Biochemist: The target is a haloacid dehalogenase from Anaerostipes: MKKLLIFDMDGLMFESGKMAFRGYLESARKYDYQMTHDVYYYLTGRTCEEIYDEMKNLYGSENDTRTWREEMLRSKQEILEKEQKIGKKPGLLELLQYCRENEIQTAMASSNDLMMIRQYLQMEQMEGMIPFIVSGEEVRRGKPDPEIFQKACRKAGAEPEEVLVLEDSMVGILAANRAGYQSVWIEDDITELPEYDGKIKLKKSLDRKNMKWGRPDFVCKSLKEVVNLLKEL

The starting nanobody, numbered sequentially, is: EVQLVESGGGLVQAGGSLGLSCSASGLTFSDSIMGWYRQAPGKQREFVARIFPDGWTNYADTVKGRFTISRDNAKNTVYLQMNSLKPEDTAVYYCSSIDRDQRDYWGQGTLVTVSS

The predicted pose of the binder on its target:
Amino acid sequence: MKKLLIFDMDGLMFESGKMAFRGYLESARKYDYQMTHDVYYYLTGRTCEEIYDEMKNLYGSENDTRTWREEMLRSKQEILEKEQKIGKKPGLLELLQYCRENEIQTAMASSNDLMMIRQYLQMEQMEGMIPFIVSGEEVRRGKPDPEIFQKACRKAGAEPEEVLVLEDSMVGILAANRAGYQSVWIEDDITELPEYDGKIKLKKSLDRKNMKWGRPDFVCKSLKEVVNLLKEL
Amino acid sequence: EVQLVESGGGLVQAGGSLGLSCSASGLTFSDSIMGWYRQAPGKQREFVARIFPDGWTNYADTVKGRFTISRDNAKNTVYLQMNSLKPEDTAVYYCSSIDRDQRDYWGQGTLVTVSS
């Protein structure tokens, strides 16, 4: 019997993955970096500081990837301010209602800073809907380290066998596996957005199929399907 | 076309009470999450209170214990009873909704002024 659901935020609760990729594209065009879907999937789910390190590794230390990343973040904030909307993933509120009705606790474990987490919740009218929040600032190591999920579990007072982690990212599923928690993978498909073939290339090819993905216990097409899964468990 | 129409705003003395209402049309009210937000001059809009279709409520810390949100599904109306009002409660109060398809809607607002 599951008593705690731990939600990732970006690309799982909200349509923020596409917004982030748009920011990457705009900034990649400005600085002429190759930007692919696989780069996005490799980076997403990590903390901001870990993304800086990984971008340097991907494109080489001779390139000023920190300036590119800073522009990406500025572009994303500009999009947020202009659009004043992110969008909820289908079934999010239905799933939260199911959890309330069935005495299942909910927590958020996000690699983002707390300020950004609160901004997204404010923009989506979700203030106070998820009682336990663990931000990237609260952990010594980000995903795929299990710490963020373990901290969420402790805050909620749940037992490990009672936990279900909902994730869209490679590093998030790995973190859940390492924590020993059951996990649901829900794909955040941003591949409708175009790639950019900039002159500054990746130092090594990335292929999403060859990355070290964790092994999710369940796969769902949406958060609405998680409601059905919970009824079976 | 969804419409949210607030009423009940006005001038009230500090320590007093005021009741707001919001009539909703063009949505399935009984399935909608209803709420109140407020915006003081020069400040960002802030959350005040929310009520779910099942009756569950949550409140901003700044109003907890003083404000009460309620709904009447038969009248498609959500209410905000505001007691022990303070000058810092002065703001334009907006009715909000999220329908079953997770679409957001906003009212035009009603002004509440709390004088000392």
């Amino acid at each position: 019997m599951k008593k705690l659901l731990i939600f990732d935020m970006d690309g799982l609760m909200f349509e923020s993955g596409k917004m982030a990729f748009r920011g990457y594209l705009e900034s990649a065009r400005k600085y002429d970096y190759q930007m692919t879907h696989d780069v996005y999937y490799y980076l997403t789910g990590r903390t901001c500081e870990e993304i800086y390190d990984e971008m340097k590794n991907l494109y080489g230390s001779e390139n000023d990837t920190r300036t590119w990343r800073e522009e990406m973040l500025r572009s994303k904030q500009e999009i947020l301010e202009k659009e004043q909307k992110i969008g909820k993933k289908p079934g999010l509120l239905e799933l939260l209602q199911y959890c309330r009705e069935n005495e299942i606790q909910t927590a958020m474990a996000s690699s983002n800073d707390l300020m950004m987490i609160r901004q997204y919740l404010q923009m989506e009218q979700m203030e106070g809907m998820i009682p336990f929040i663990v931000s990237g600032e609260e952990v010594r190591r980000g995903k795929p380290d299990p710490e963020i999920f373990q901290k969420a579990c402790r805050k909620a007072g749940a037992e490990p066998e009672e936990v279900l982690v909902l994730e869209d990212s490679m590093v998030g599923i790995l973190a859940a596996n390492r924590a020993g928690y059951q996990s649901v993978w829900i794909e955040d498909d941003i591949t409708e957005l175009p790639e950019y073939d900039g002159k500054i290339k990746l130092k090594k090819s990335l292929d999403r199929k060859n990355m070290k993905w964790g092994r999710p216990d369940f796969v769902c097409k949406s958060l609405k399907e998680v409601v059905n899964l919970l009824k079976e468990l | 076309e969804v419409q949210l129409v607030e009423s009940g705003g006005g001038l009230v003395q500090a320590g007093g009470s005021l009741g707001l209402s919001c009539s909703a049309s063009g949505l399935t009210f009984s399935d909608s999450i209803m709420g109140w937000y407020r915006q003081a001059p020069g400040k960002q809009r802030e959350f005040v209170a929310r009520i779910f279709p099942d009756g569950w409520t949550n409140y901003a810390d700044t109003v907890k214990g003083r404000f009460t949100i309620s709904r009447d599904n038969a009248k498609n109306t959500v209410y905000l009873q505001m007691n022990s009002l303070k000058p810092e409660d002065t703001a334009v109060y907006y009715c909000s909704s999220i329908d079953r398809d997770q679409r957001d809607y906003w009212g035009q607002g009603t002004l509440v002024t709390v004088s000392s």

Where does it sit?

Structural biologist: On a helical patch of the target including Leu93, Gln97 and Arg100, and on loops around Lys88 and from Gln125 to Met129. Every structure and binding outcome here is computed, not measured. Each step is compared with the baseline, the best design so far.

Biochemist: The binder's CDR3 Gln102 packs against target Lys88 and Leu93 and hydrogen-bonds to the backbone of Lys89, Leu92 and Leu93. Would Q102N beat the baseline in predicted binding?

Structural biologist: Probably not; it falls short. Asn102 only grazes the target, and binder Asp104 loses its salt bridge to Lys88. Here the shorter amide seems unable to reach the backbone.

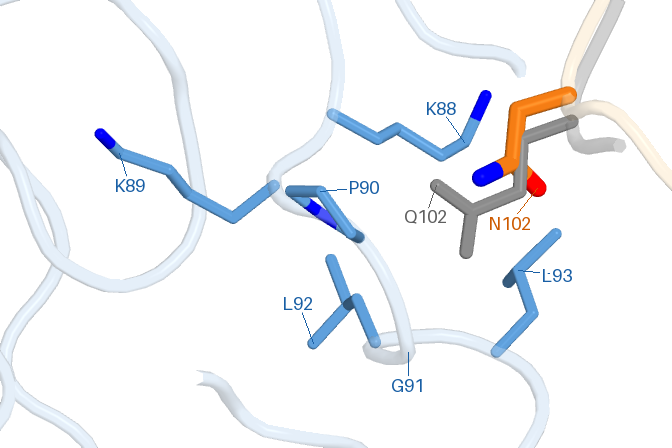
Q102N beside target Lys88 to Leu93, with the old side chain gray, the new one orange and target residues blue. Each close-up shows one of several predicted models, with close polar atoms joined by dashes; the text goes by what most predictions agree on, which may be fewer bonds.

Biochemist: Is Q102G, removing that side chain, predicted to be neutral?

Structural biologist: No, it's strongly detrimental. Gly102 makes only a backbone hydrogen bond to target Lys88, which apparently cannot replace the amide's grip.

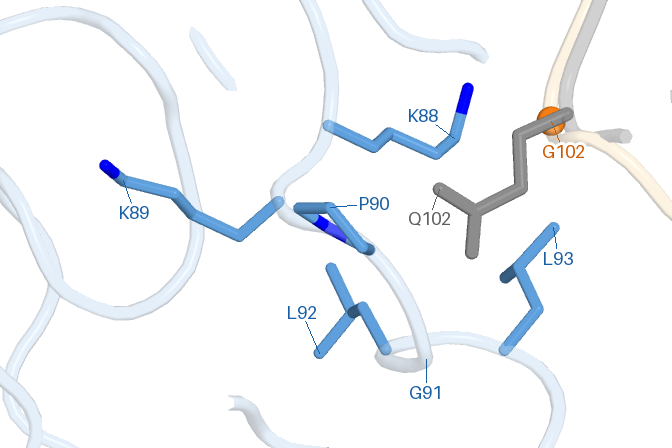
Q102G beside target Lys88 to Leu93.

Biochemist: True or false: Q102Y, putting a ring there, favors modelled binding.

Structural biologist: False; it disfavors it heavily. No reliable pose emerges, perhaps because the ring cannot fit against that backbone.

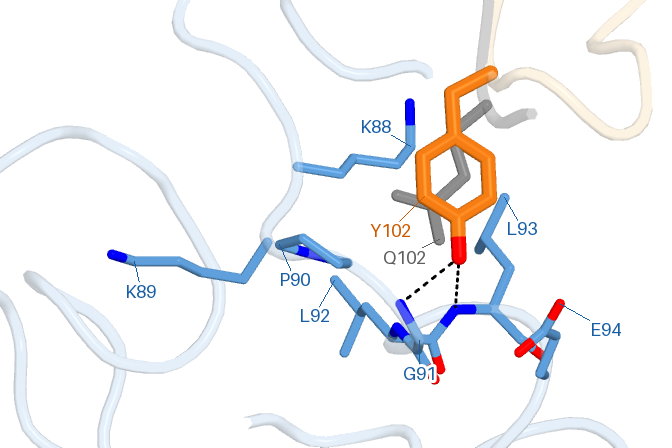
Q102Y beside target Lys88 to Glu94.

Biochemist: Take T28I, Q102N and R103N together. Of these binder residues, only Gln102 steadily touches the target. Would that beat the baseline?

Structural biologist: Probably not; it's predicted to fall far short. Ile28 and Asn103 make no steady contact, and Asn102 merely rests on target Lys88. The lost hydrogen bonds may matter, but the replacements' effects aren't separable.

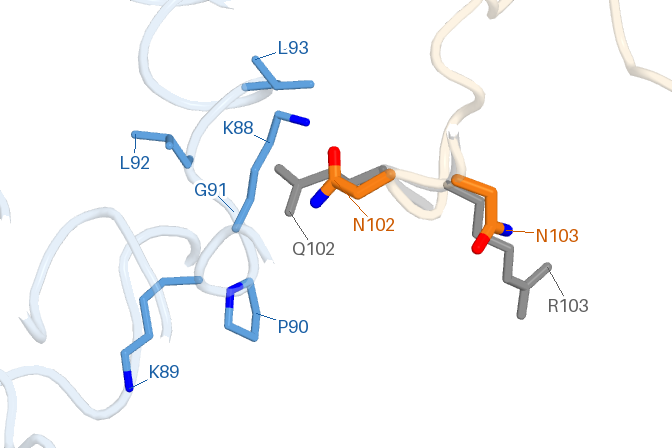
Q102N and R103N, with target Lys88 to Leu93.

Biochemist: Is Q102L, swapping that amide for a hydrocarbon, neutral in the predictions?

Structural biologist: No, it's very detrimental. Leu102 still packs against target Lys88 and Leu93, but its side chain cannot hydrogen-bond, suggesting that packing alone is insufficient.

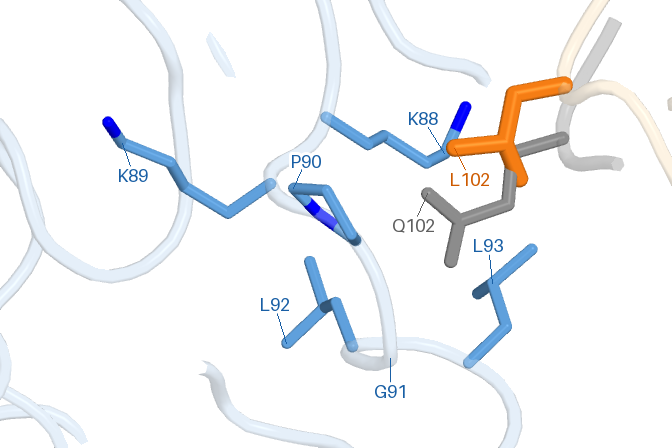
Q102L beside target Lys88 to Leu93.

Biochemist: The binder's CDR3 Ser96 hydrogen-bonds to target Gln125. True or false: S96L favors predicted binding.

Structural biologist: True, and it becomes the baseline. Leu96 packs against Gln125, although binder Ile98 loosens its contacts and the Asp104 bridge to target Lys88 goes. Covering glutamine's methylene groups may be worth more than serine's hydrogen bond.

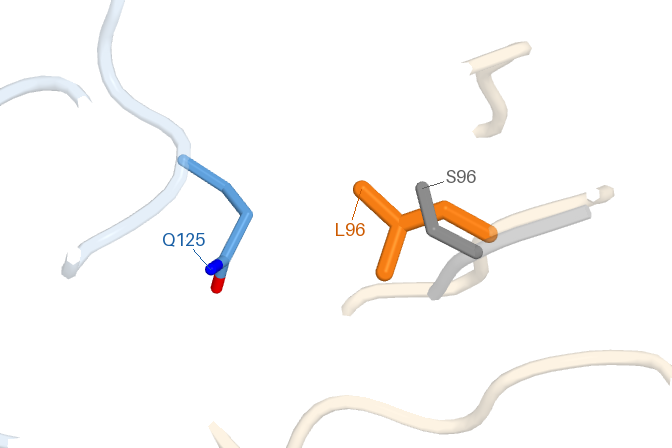
S96L beside target Gln125.

Biochemist: Next, T28N, F52Y and N58F. Binder Thr28 has no steady contact; in CDR2, Phe52 lies against target Arg100 and Met129, and Asn58 hydrogen-bonds to the Gly128 backbone. Would this variant bind better?

Structural biologist: Probably not; the prediction is far worse. The pose shifts, Tyr52 keeps only Met129, Phe58 trades the hydrogen bond for packing, and Asn28 stays uninvolved. Added CDR2 bulk may displace the binder.

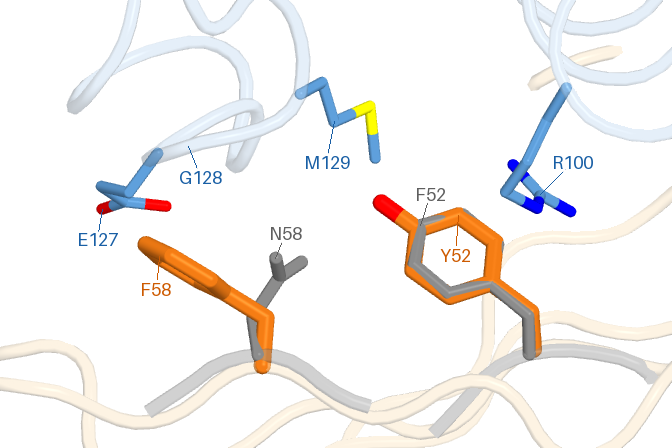
N58F and F52Y beside target Arg100 and Glu127 to Met129.

Biochemist: Consider R50K, F52D and D104E. Besides Phe52's packing, binder Arg50 salt-bridges target Glu127, hydrogen-bonds to that loop's backbone and touches Met129, while Asp104 now pairs with target Lys85. Is the combination neutral?

Structural biologist: No, it's predicted to be highly detrimental, with no dependable pose. A carboxylate beside nonpolar Met129 is one possible cause among the three changes.

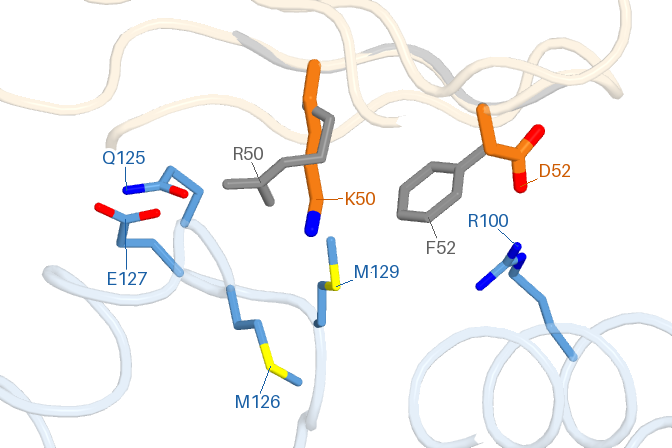
R50K and F52D laid onto the earlier pose, beside target Arg100, Glu127 and Met129.

Biochemist: Binder Gln102 retains its original contacts. True or false: with Leu96 present, Q102N favors modelled binding.

Structural biologist: False; it sharply disfavors it. Asn102 only packs against target Lys88, again apparently short of the backbone.

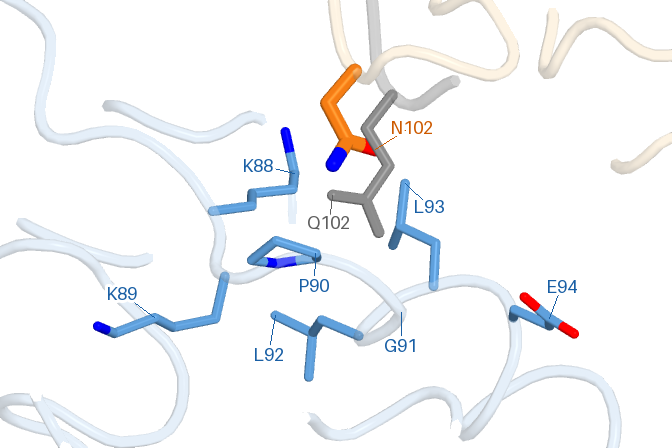
Q102N beside target Lys88 to Glu94.

Biochemist: The binder's CDR3 Ile98 now just brushes target Leu93 and Gln125. Would I98L beat the baseline?

Structural biologist: Probably not; they're predicted to be even, so the baseline stays. Leu98 packs against Leu93, as does binder Ile33, but these contacts bring no evident gain.

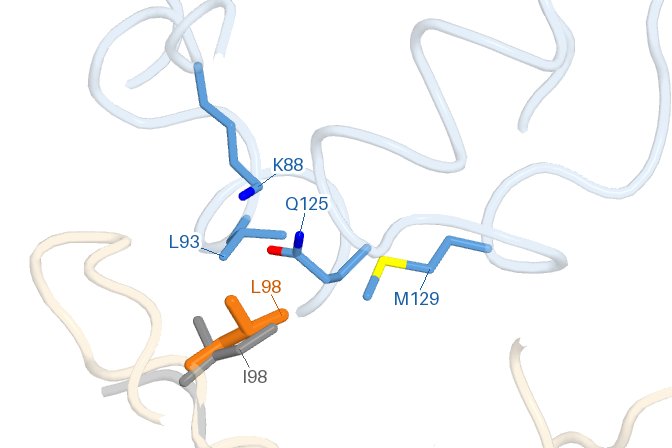
I98L among target Lys88, Leu93, Gln125 and Met129.

Biochemist: Is F52Q, replacing the ring against target Arg100 and Met129, neutral for predicted binding?

Structural biologist: No, it's detrimental. Gln52 packs against and hydrogen-bonds to Arg100 but leaves Met129, suggesting that the nonpolar contact matters more.

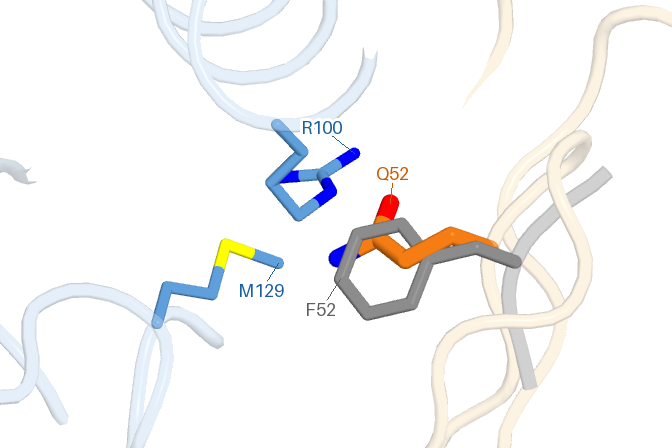
F52Q beside target Arg100 and Met129.

Biochemist: True or false: on this baseline, Q102L, giving up the amide's bonds to the target backbone, favors predicted binding.

Structural biologist: False; it greatly disfavors it. No convincing pose appears, consistent with this position needing a polar group.

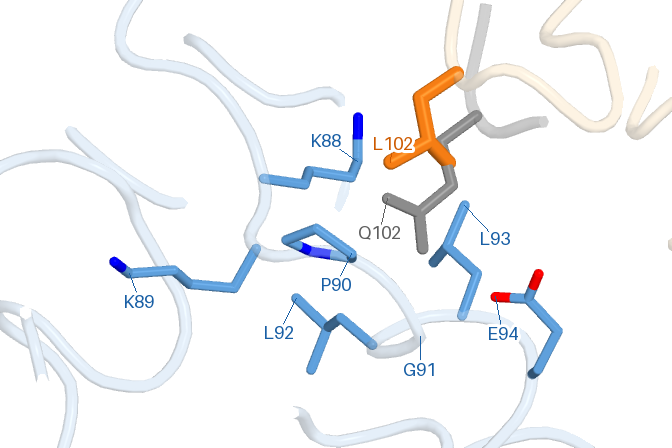
Q102L beside target Lys88 to Glu94.

Biochemist: The binder's CDR1 Asp31 has no steady target contact. Would D31R beat the baseline in predicted binding?

Structural biologist: Most likely, yes, and it's carried forward. Arg31 has no steady partner either, so the contacts don't explain the gain.

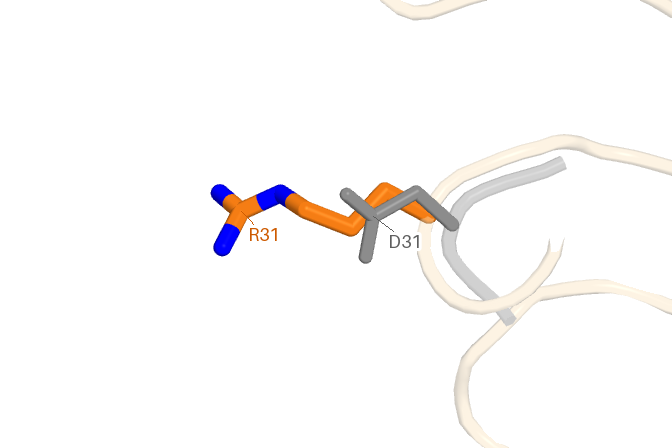
D31R, with no target residue close enough to draw.

Biochemist: Now R50F, I98L and Q102N. Binder Arg50 holds target Gln125, Glu127 and Met129, Ile98 grazes Leu93 and Gln125, and Gln102 grips the stretch from Lys88 to Leu93. Is this step neutral?

Structural biologist: No, it's predicted to be beneficial, and becomes the baseline. Phe50 packs against target Gly128 and Met129, and Leu98 against Leu93. Asn102 touches Lys88 and now hydrogen-bonds to the backbone of Lys89 and Leu93, while binder Arg31 and Ile33 reach target Gln97. Perhaps the binder settles differently, bringing the shorter amide within range. R50F is never tested alone, so the credit belongs to the combination.

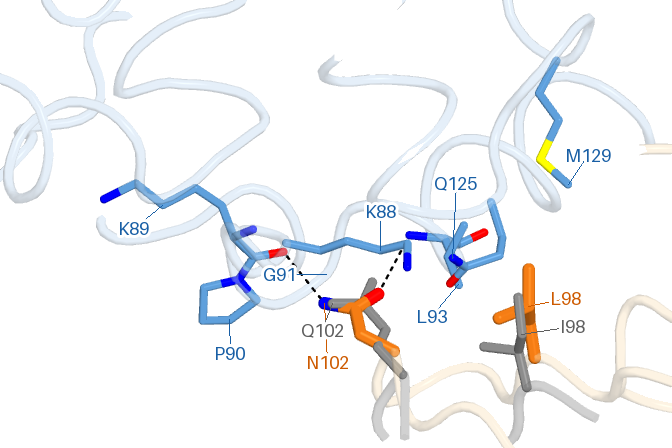
Q102N and I98L beside target Lys88, Lys89, Leu93 and Gln125.

Biochemist: Binder Phe52 now contacts target Leu96, Gln97, Arg100 and Met129; binder Asn58 bonds to Gly128, and binder Leu96 covers Gln125. True or false: F52Y, N58Y and L96S together favor predicted binding.

Structural biologist: False; they strongly disfavor it, leaving no trustworthy pose. Reversing the helpful S96L probably contributes, and the tyrosines may crowd the interface.

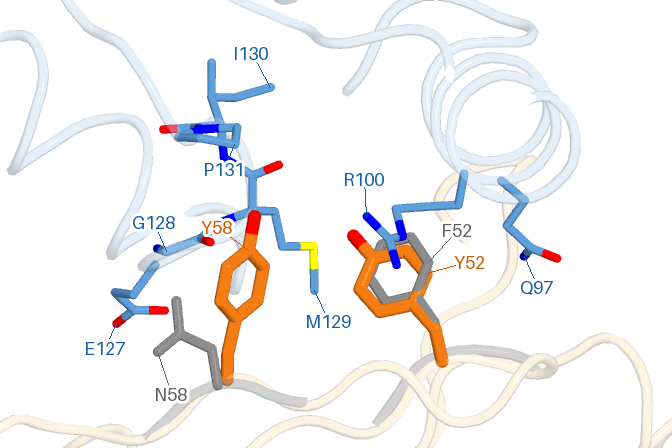
F52Y and N58Y laid onto the earlier pose, beside target Gln97, Arg100, Gly128 and Met129.

Biochemist: Which design is best overall?

Structural biologist: The one carrying D31R, R50F, S96L, I98L and Q102N, predicted to bind far better than the start, with a confidently modelled interface: EVQLVESGGGLVQAGGSLGLSCSASGLTFSRSIMGWYRQAPGKQREFVAFIFPDGWTNYADTVKGRFTISRDNAKNTVYLQMNSLKPEDTAVYYCLSLDRDNRDYWGQGTLVTVSS

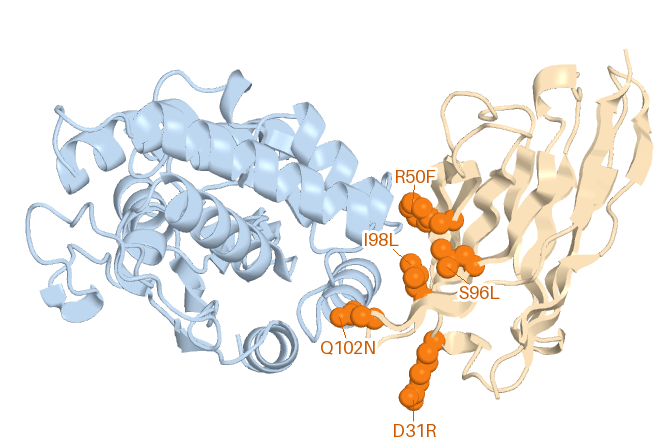
The final complex, with the target pale blue, the binder pale orange and changed side chains as orange spheres.

Biochemist: So what does this target want from a binder?

Structural biologist: The predictions favor nonpolar packing around target Met129, supplied by binder Ile33, Phe50, Phe52 and Trp56, and leucine at binder position 96 against target Gln125. Binder position 102 needs an amide reaching the target backbone around Lys89 and Leu93: glutamine, or asparagine when accompanied by Phe50 and Leu98. Arginine is favored at binder position 31, for unclear reasons. Around these, binder Tyr37 and Asn58 hydrogen-bond to target Glu127 and Gly128, while binder Asp54 pairs with target Arg100, and binder Arg100 with target Glu94.

The predictions discourage glycine, leucine or tyrosine at binder position 102, and glutamine at 52. Tyrosine or aspartate at 52 and aromatic rings at 58 also look risky, though they appear only in combinations.